Student: The target is the Regulator of ribonuclease activity B domain-containing protein from Gammaproteobacteria.

Its sequence is: MTLPNDENGSVLAEMQAAGIDLSQPIIVEFFQLFEQQENANALAQHLTDSEMDVKVNVHPDQTPNVWDVDCQIEMIPSYDNIIAMEETFEQLARKFDGYNDGWGVHYA

The starting minibinder is: MSLLELAEKFVKVIEERYKNVKIVVVYIDDTYIIFAETENGDKFIRIISKGSIRPIKREYSDEDMLKIISSENSKVYTVENGKLYEV

The two are predicted to dock like this:
Amino acid sequence: MTLPNDENGSVLAEMQAAGIDLSQPIIVEFFQLFEQQENANALAQHLTDSEMDVKVNVHPDQTPNVWDVDCQIEMIPSYDNIIAMEETFEQLARKFDGYNDGWGVHYA
Amino acid sequence: MSLLELAEKFVKVIEERYKNVKIVVVYIDDTYIIFAETENGDKFIRIISKGSIRPIKREYSDEDMLKIISSENSKVYTVENGKLYEV
Repeated sequence: MTLPNDENGSVLAEMQAAGIDLSQPIIVEFFQLFEQQENANALAQHLTDSEMDVKVNVHPDQTPNVWDVDCQIEMIPSYDNIIAMEETFEQLARKFDGYNDGWGVHYA
Repeated sequence: MSLLELAEKFVKVIEERYKNVKIVVVYIDDTYIIFAETENGDKFIRIISKGSIRPIKREYSDEDMLKIISSENSKVYTVENGKLYEV
């Protein structure tokens, strides 16, 4: 798999070269930040009410007065899949005055 | 593969992909945190825990790195040819 030279492509290349199996569905987490707890809860409720197969958790960030929304999705972490999900969560977070803060993986 | 071995594999790959990269690694709370600065001045973090990898793509400040290095339970490493050497 040839990966682009942007930040997401570089991260995926690092994971692959380090021996993480990117060809199978794994749990991918997408992170959003909010400066109002009620807005983080609103995104979480919106996702819970939606048809998206996502596990959502809201918790305080280490930074005071900041809240995290963690969205877990089982997916094949291809470059295109990561980009598509980031765009989806960016749009959703913006509706509730939040923004994306990156993504990570759970590996076996 | 141990967490240390995974962290060293990430460091080695980063050194191969980014010429003259400066790397500092911190071990704290069963987690390796890799701080990297490319020769172009871009800064990034990789957080490696058992079962979890979280790339942090936003630039870290020197202040942020120093807070973690100064933590009571931290161990700091320099990197040489993909291997970690405790400071």

Tutor: Every structure and outcome here is a computer prediction, not a laboratory measurement.

Student: The first trial changes the binder's tyrosine 18 to glutamine. This loop tyrosine hydrogen-bonds to the target's Ser10. What happens?

Tutor: The modelled interface improves, and this design becomes the template, the best so far, on which further changes are made. Gln18 has no steady contact with the target, so the contacts don't explain the gain, though they suggest the tyrosine's hydrogen bond is dispensable.

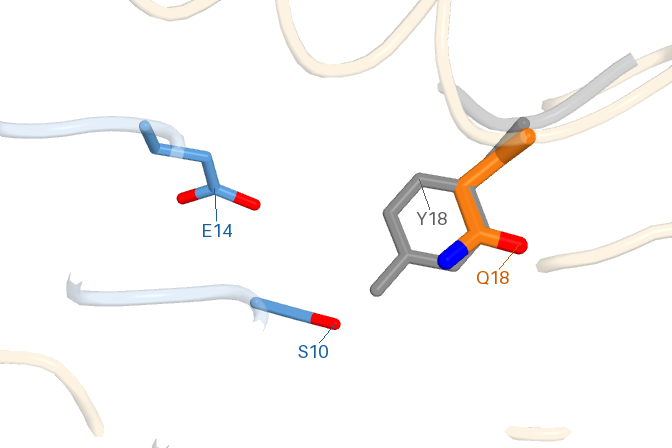
Tyrosine 18 to glutamine, with the old side chain in gray, the new one in orange and the target's Ser10 and Glu14 in blue. In every panel, a dashed line is a polar contact in that particular model; the text follows the consensus of the predictions, so the two can differ.

Student: In the binder's third strand, Arg46 forms a salt bridge with the target's Glu14. What about arginine 46 to isoleucine?

Tutor: That is predicted to weaken binding greatly, so arginine stays. Ile46 hardly reaches Glu14, and the binder's Ile14 also loses contact with that glutamate, although binder Pro55 gains contact with target Met15. A short, uncharged side chain probably cannot replace the charge pairing.

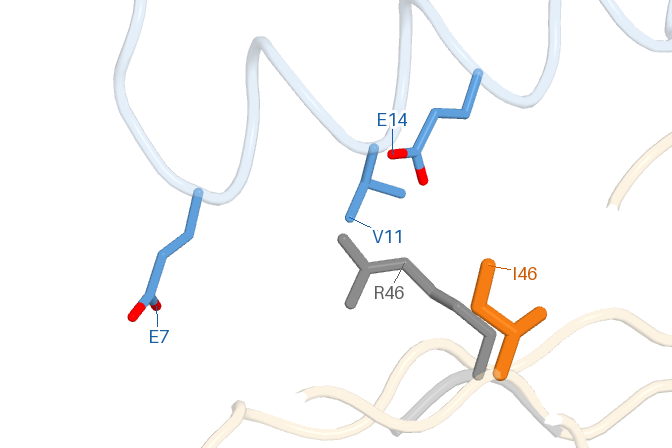
Arginine 46 to isoleucine, with the target's Glu7, Val11 and Glu14.

Student: Ile14, in the binder's first helix, rests against the target's Glu14. How does isoleucine 14 to arginine fare?

Tutor: It is expected to reduce affinity and is dropped. Arg14 forms salt bridges with the target's Glu7 and Glu14, and some packing appears elsewhere, but contacts with target Tyr107 and Ile20 are lost. The new charge pairs may shift the binder at the expense of that patch.

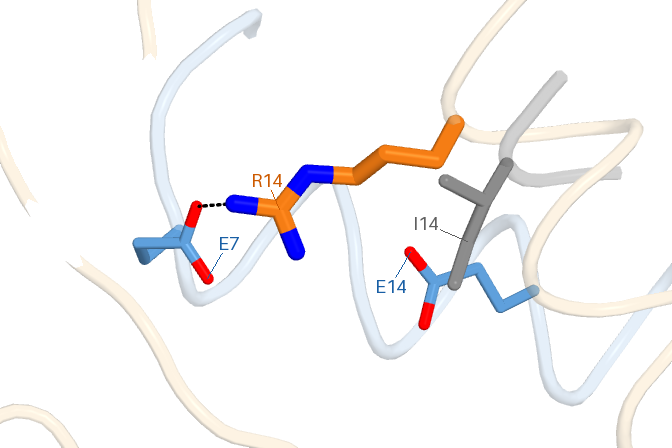
Isoleucine 14 to arginine, beside the target's Glu7 and Glu14.

Student: The binder's Ile53, in its fourth strand, nestles against the target's Met15, Ile20 and Tyr107, and pairs backbone to backbone with target Val105. What comes of changing isoleucine 53 to histidine?

Tutor: The modelled interface deteriorates sharply, and the template stands. His53 only grazes the target's Trp103, Gly104 and Val105, while binder Ser49 and Gly51 lose their hydrogen bonds to Tyr107. A polar ring seems to fit this hydrophobic patch poorly, unsettling the neighbouring backbone too.

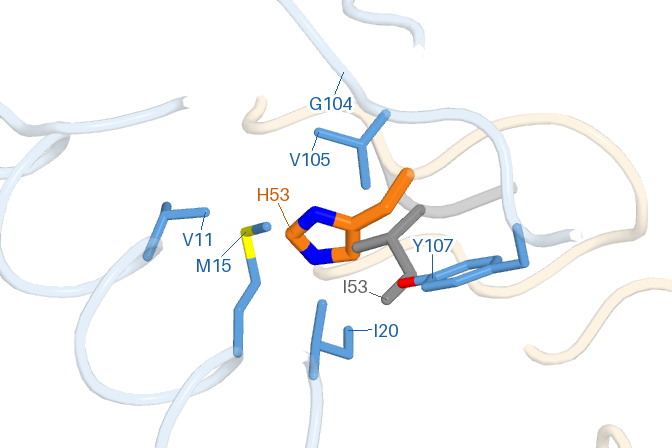
Isoleucine 53 to histidine, among the target's Met15, Ile20, Val105 and Tyr107.

Student: Lys9, in the binder's first helix, touches the target's Ala18. What does lysine 9 to arginine do?

Tutor: Predicted affinity is about the same, so the template keeps lysine. Arg9 still touches Ala18 and adds a hydrogen bond to its backbone. Both side chains are long and positive, which may make them interchangeable here.

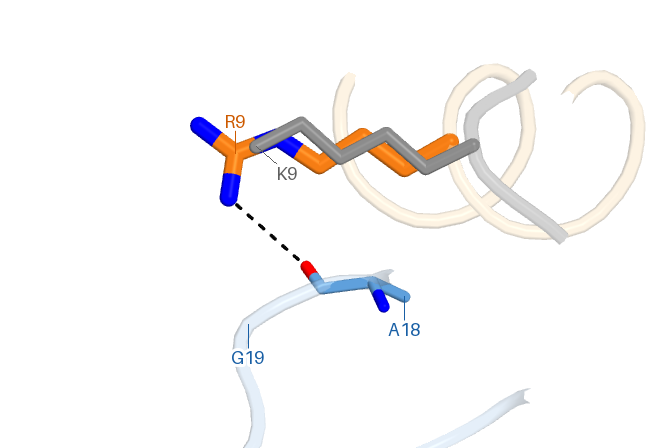
Lysine 9 to arginine, near the target's Ala18 and Gly19.

Student: The binder's loop residue Gly51 makes backbone hydrogen bonds with the target's Tyr107. Suppose we change glycine 51 to glutamate?

Tutor: Binding is predicted to weaken, and glycine remains. Glu51 keeps only the backbone-to-backbone bond with Tyr107, although the binder's Lys50 picks up a backbone bond to that tyrosine. The loop may favor a shape that is easiest without a side chain.

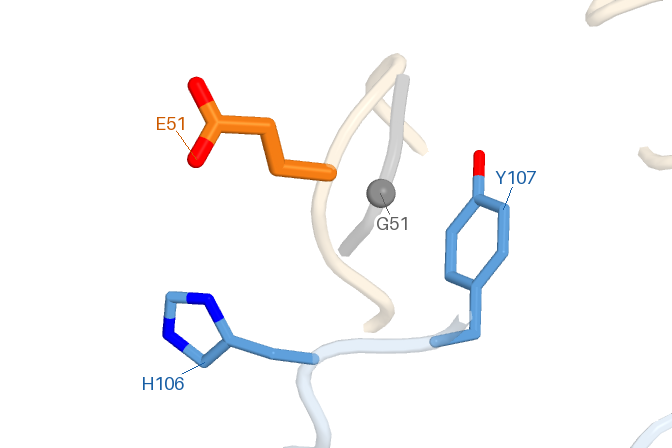
Glycine 51 to glutamate, with the target's His106 and Tyr107.

Student: Back at the binder's Lys9, which lies against target Ala18, what about lysine 9 to leucine?

Tutor: This change is expected to reduce affinity, so it is set aside. Leu9 still meets Ala18, but binder Ile53 loses contact with target Ile20. Since arginine is tolerated, the position may prefer a long, positive side chain, a reasonable match for an acidic target.

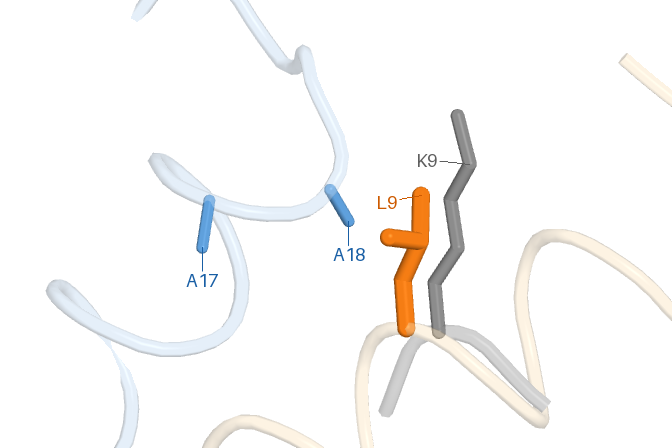
Lysine 9 to leucine, beside the target's Ala17 and Ala18.

Student: The binder's Lys50 sits in a loop and only brushes the target's Tyr107. How does lysine 50 to tryptophan turn out?

Tutor: The modelled interface deteriorates, leaving the template as it is. Trp50 makes no more contact than lysine does, and binder Gly51 loses a backbone hydrogen bond to Tyr107. The bulky ring probably disturbs the loop without finding a surface to cover.

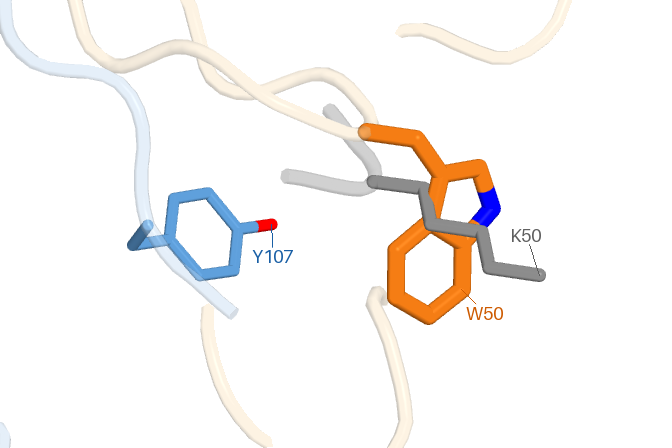
Lysine 50 to tryptophan, with the target's Tyr107.

Student: What about isoleucine 53 to tyrosine, at the binder position that contacts the target's Met15, Ile20, Val105 and Tyr107?

Tutor: It is predicted to weaken binding and isn't kept. Tyr53 holds on to Met15, Tyr107 and the Val105 backbone, and adds a hydrogen bond to target Glu14. However, the Ile20 contact goes, as does a bond from binder Gly51 to Tyr107. Taken with histidine, this suggests a compact aliphatic side chain fits better than a ring.

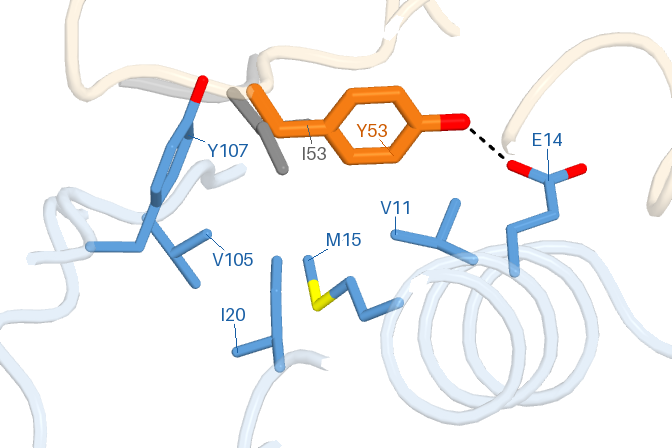
Isoleucine 53 to tyrosine, among the target's Glu14, Met15, Ile20, Val105 and Tyr107.

Student: In the binder's first helix, Val13 leans on the target's Glu14 and Ala17. What follows from valine 13 to isoleucine?

Tutor: The modelled interface is about as good as before, and valine stays. Ile13 keeps those contacts and also reaches target Ala18. The extra methyl group probably buries too little surface to matter.

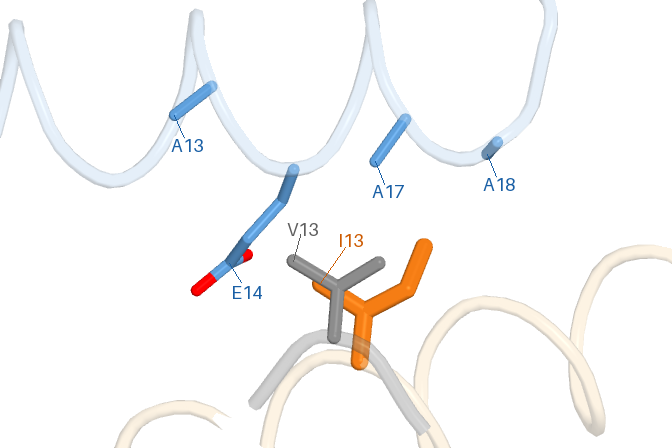
Valine 13 to isoleucine, with the target's Ala13, Glu14, Ala17 and Ala18.

Student: Ser49, in the binder's third strand, has a backbone hydrogen bond to the target's Tyr107. And serine 49 to tyrosine?

Tutor: That is expected to reduce affinity, so serine is retained. Tyr49 makes the same backbone bond, and the contacts offer no explanation for the decline.

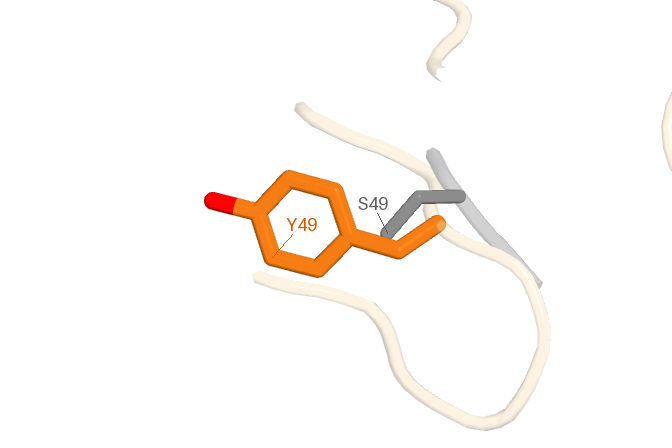
Serine 49 to tyrosine, with no target residue close enough to be drawn.

Student: Leu6, in the binder's first helix, sits against the target's Tyr107. What is the effect of leucine 6 to tyrosine?

Tutor: Binding is predicted to weaken, and the change is discarded. Tyr6 still touches Tyr107, but the salt bridge between binder Arg54 and target Asp101 disappears. Perhaps the larger ring alters how the binder sits.

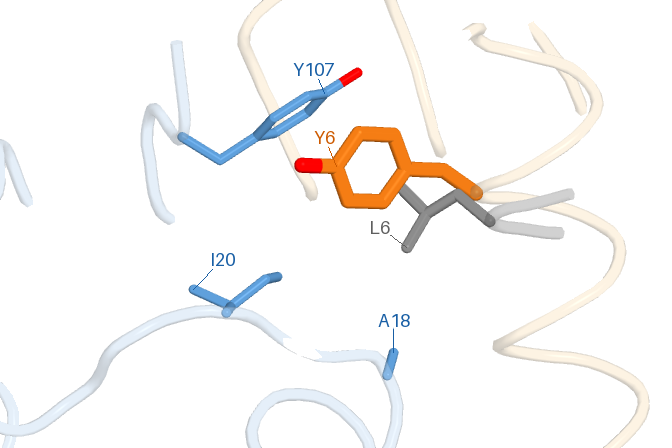
Leucine 6 to tyrosine, near the target's Ala18, Ile20 and Tyr107.

Student: Returning to the binder's Gly51 and its backbone bonds with target Tyr107, what does glycine 51 to valine give?

Tutor: The modelled interface deteriorates, so the template keeps glycine. Like glutamate, Val51 retains only the backbone-to-backbone bond. Such different side chains causing the same loss suggests that the loop relies on glycine's small size or flexibility.

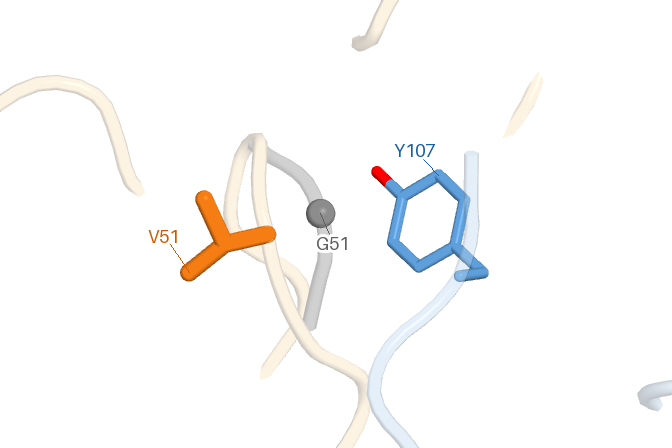
Glycine 51 to valine, beside the target's Tyr107.

Student: Pro55, in the binder's fourth strand, touches the target's Val11. What happens with proline 55 to glutamine?

Tutor: It is predicted to strengthen binding greatly, and this becomes the template. Gln55 lies against the target's Val11 and Trp103 and pairs with the Trp103 backbone. Binder Ile56 now meets target Phe31, and binder Lys57 pairs with the backbone of target Asp101, although binder Arg54 loses its salt bridge to that aspartate. Proline has no backbone amide hydrogen to donate, so replacing it probably lets the strand pairing extend. Whether glutamine in particular is needed remains untested.

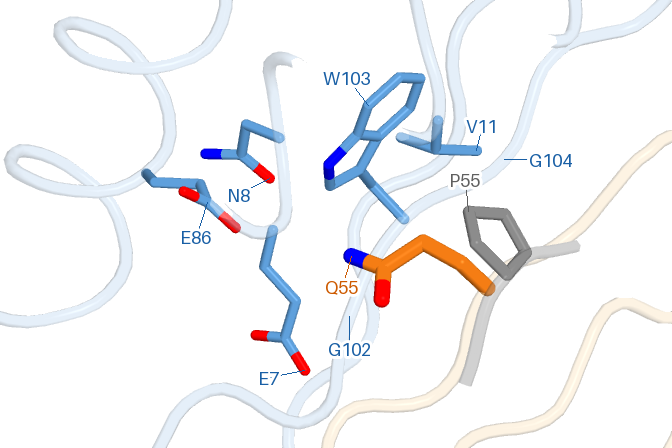
Proline 55 to glutamine, with target residues including Val11, Gly102, Trp103 and Gly104.

Student: In this template, the binder's Arg46 contacts target Val11 as well as forming its salt bridge with target Glu14. What about arginine 46 to serine?

Tutor: The change is expected to reduce affinity severely and is dropped. Ser46 scarcely contacts Glu14, and binder Gln55 no longer packs against target Trp103. Serine lacks both reach and charge, and new contacts along the binder's first helix apparently cannot compensate.

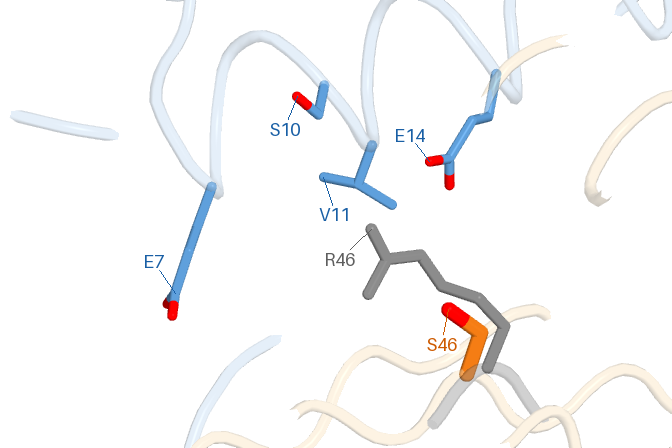
Arginine 46 to serine, with the target's Glu7, Ser10, Val11 and Glu14.

Student: And arginine 46 to methionine, starting from those same contacts with the target's Val11 and Glu14?

Tutor: The modelled interface deteriorates greatly, so arginine stays. Met46 keeps the Val11 contact but has no salt bridge. Binder Gln55 gains a hydrogen bond to target Glu7 while losing its packing against target Trp103. With isoleucine, serine and even the long methionine all faring badly, the positive charge is the likely requirement.

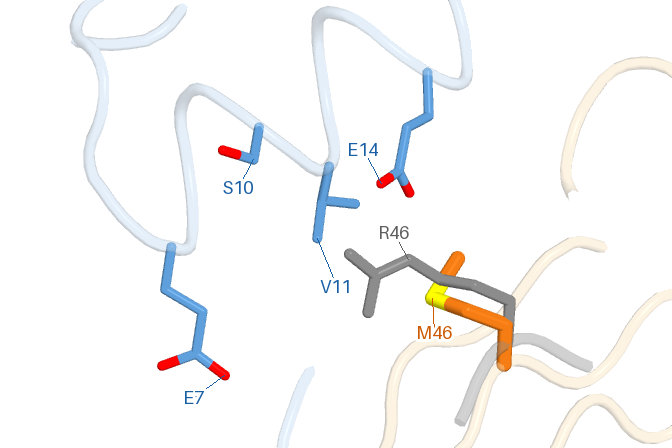
Arginine 46 to methionine, near the target's Glu7, Ser10, Val11 and Glu14.

Student: Arg54, in the binder's fourth strand, now rests on the target's Phe31 and Gly104. How does arginine 54 to aspartate do?

Tutor: It is predicted to weaken binding and isn't carried forward. Asp54 keeps Phe31 but loses Gly104, and binder Ile53 loses target Ile20. The template has no salt bridge here to break, so the cost may come from a shorter side chain, or from negative charge facing an acidic target.

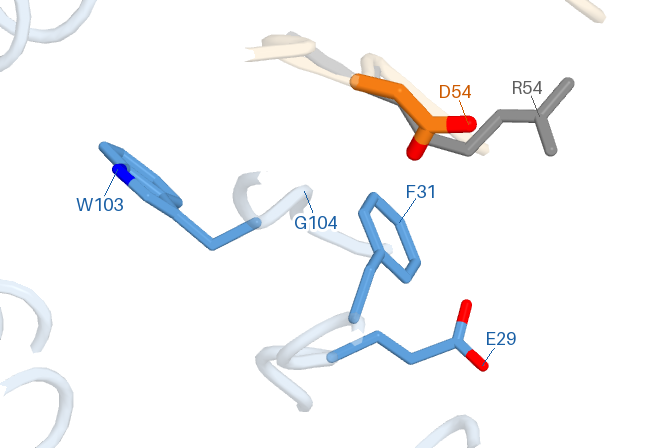
Arginine 54 to aspartate, with the target's Glu29, Phe31, Trp103 and Gly104.

Student: What about leucine 6 to isoleucine, where the binder's first helix meets target Tyr107?

Tutor: That is expected to enhance affinity, and it joins the template. Ile6 touches the target's Ala18 as well as Tyr107. The binder's Met1, Lys9 and Val13 also gain contacts with the target's Ala18, Ala17 and Ala13, respectively. Unlike bulky tyrosine, isoleucine may let the helix settle snugly against these alanines.

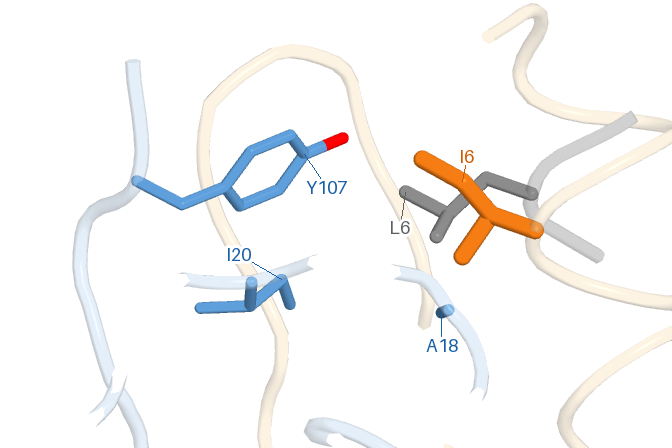
Leucine 6 to isoleucine, beside the target's Ala18, Ile20 and Tyr107.

Student: Which design comes out best overall?

Tutor: The one combining tyrosine 18 to glutamine, proline 55 to glutamine and leucine 6 to isoleucine. It is predicted to bind far more strongly than the starting design, and its interface is modelled with confidence.

Its sequence is: MSLLEIAEKFVKVIEERQKNVKIVVVYIDDTYIIFAETENGDKFIRIISKGSIRQIKREYSDEDMLKIISSENSKVYTVENGKLYEV

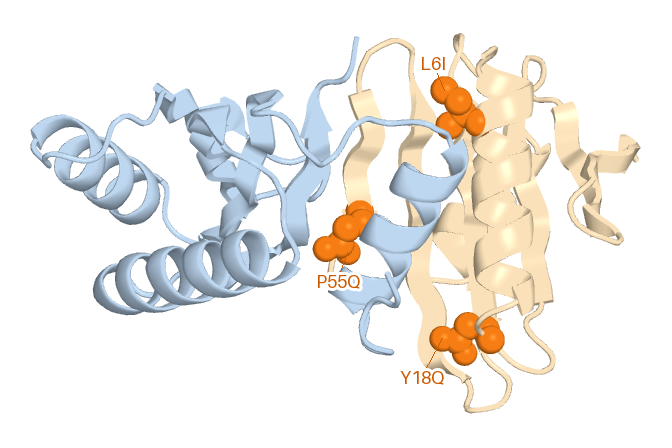
The whole final complex, with the target in pale blue, the binder in pale orange and the side chains that differ from the start as orange spheres.

Student: So what does this target want from a binder?

Tutor: The predictions favor a strand whose backbone, at binder positions 53, 55 and 57, pairs with the target's Val105, Trp103 and Asp101. Position 55 does better when it can donate a backbone hydrogen bond, and isoleucine at 53 suits the patch formed by target Met15, Ile20 and Tyr107. Glycine at binder position 51 appears to help the adjoining loop hold Tyr107.

They also favor well-placed positive side chains, above all the binder's Arg46, which in the final model forms salt bridges with target Glu7 and Glu14. Arginine suits binder position 54, and either lysine or arginine suits 9. Along the binder's first helix, the nonpolar Ile6, Phe10, Val13 and Ile14 cover the target's helix, though Phe10 is never varied.

They argue against removing the binder's charge at 46 or 9, reversing it at 54, leaving proline at 55, adding a side chain at 51, or putting aromatic rings at 6, 49, 50 or 53. And as arginine at binder position 14 suggests, new salt bridges need not strengthen predicted binding when existing contacts are lost along the way.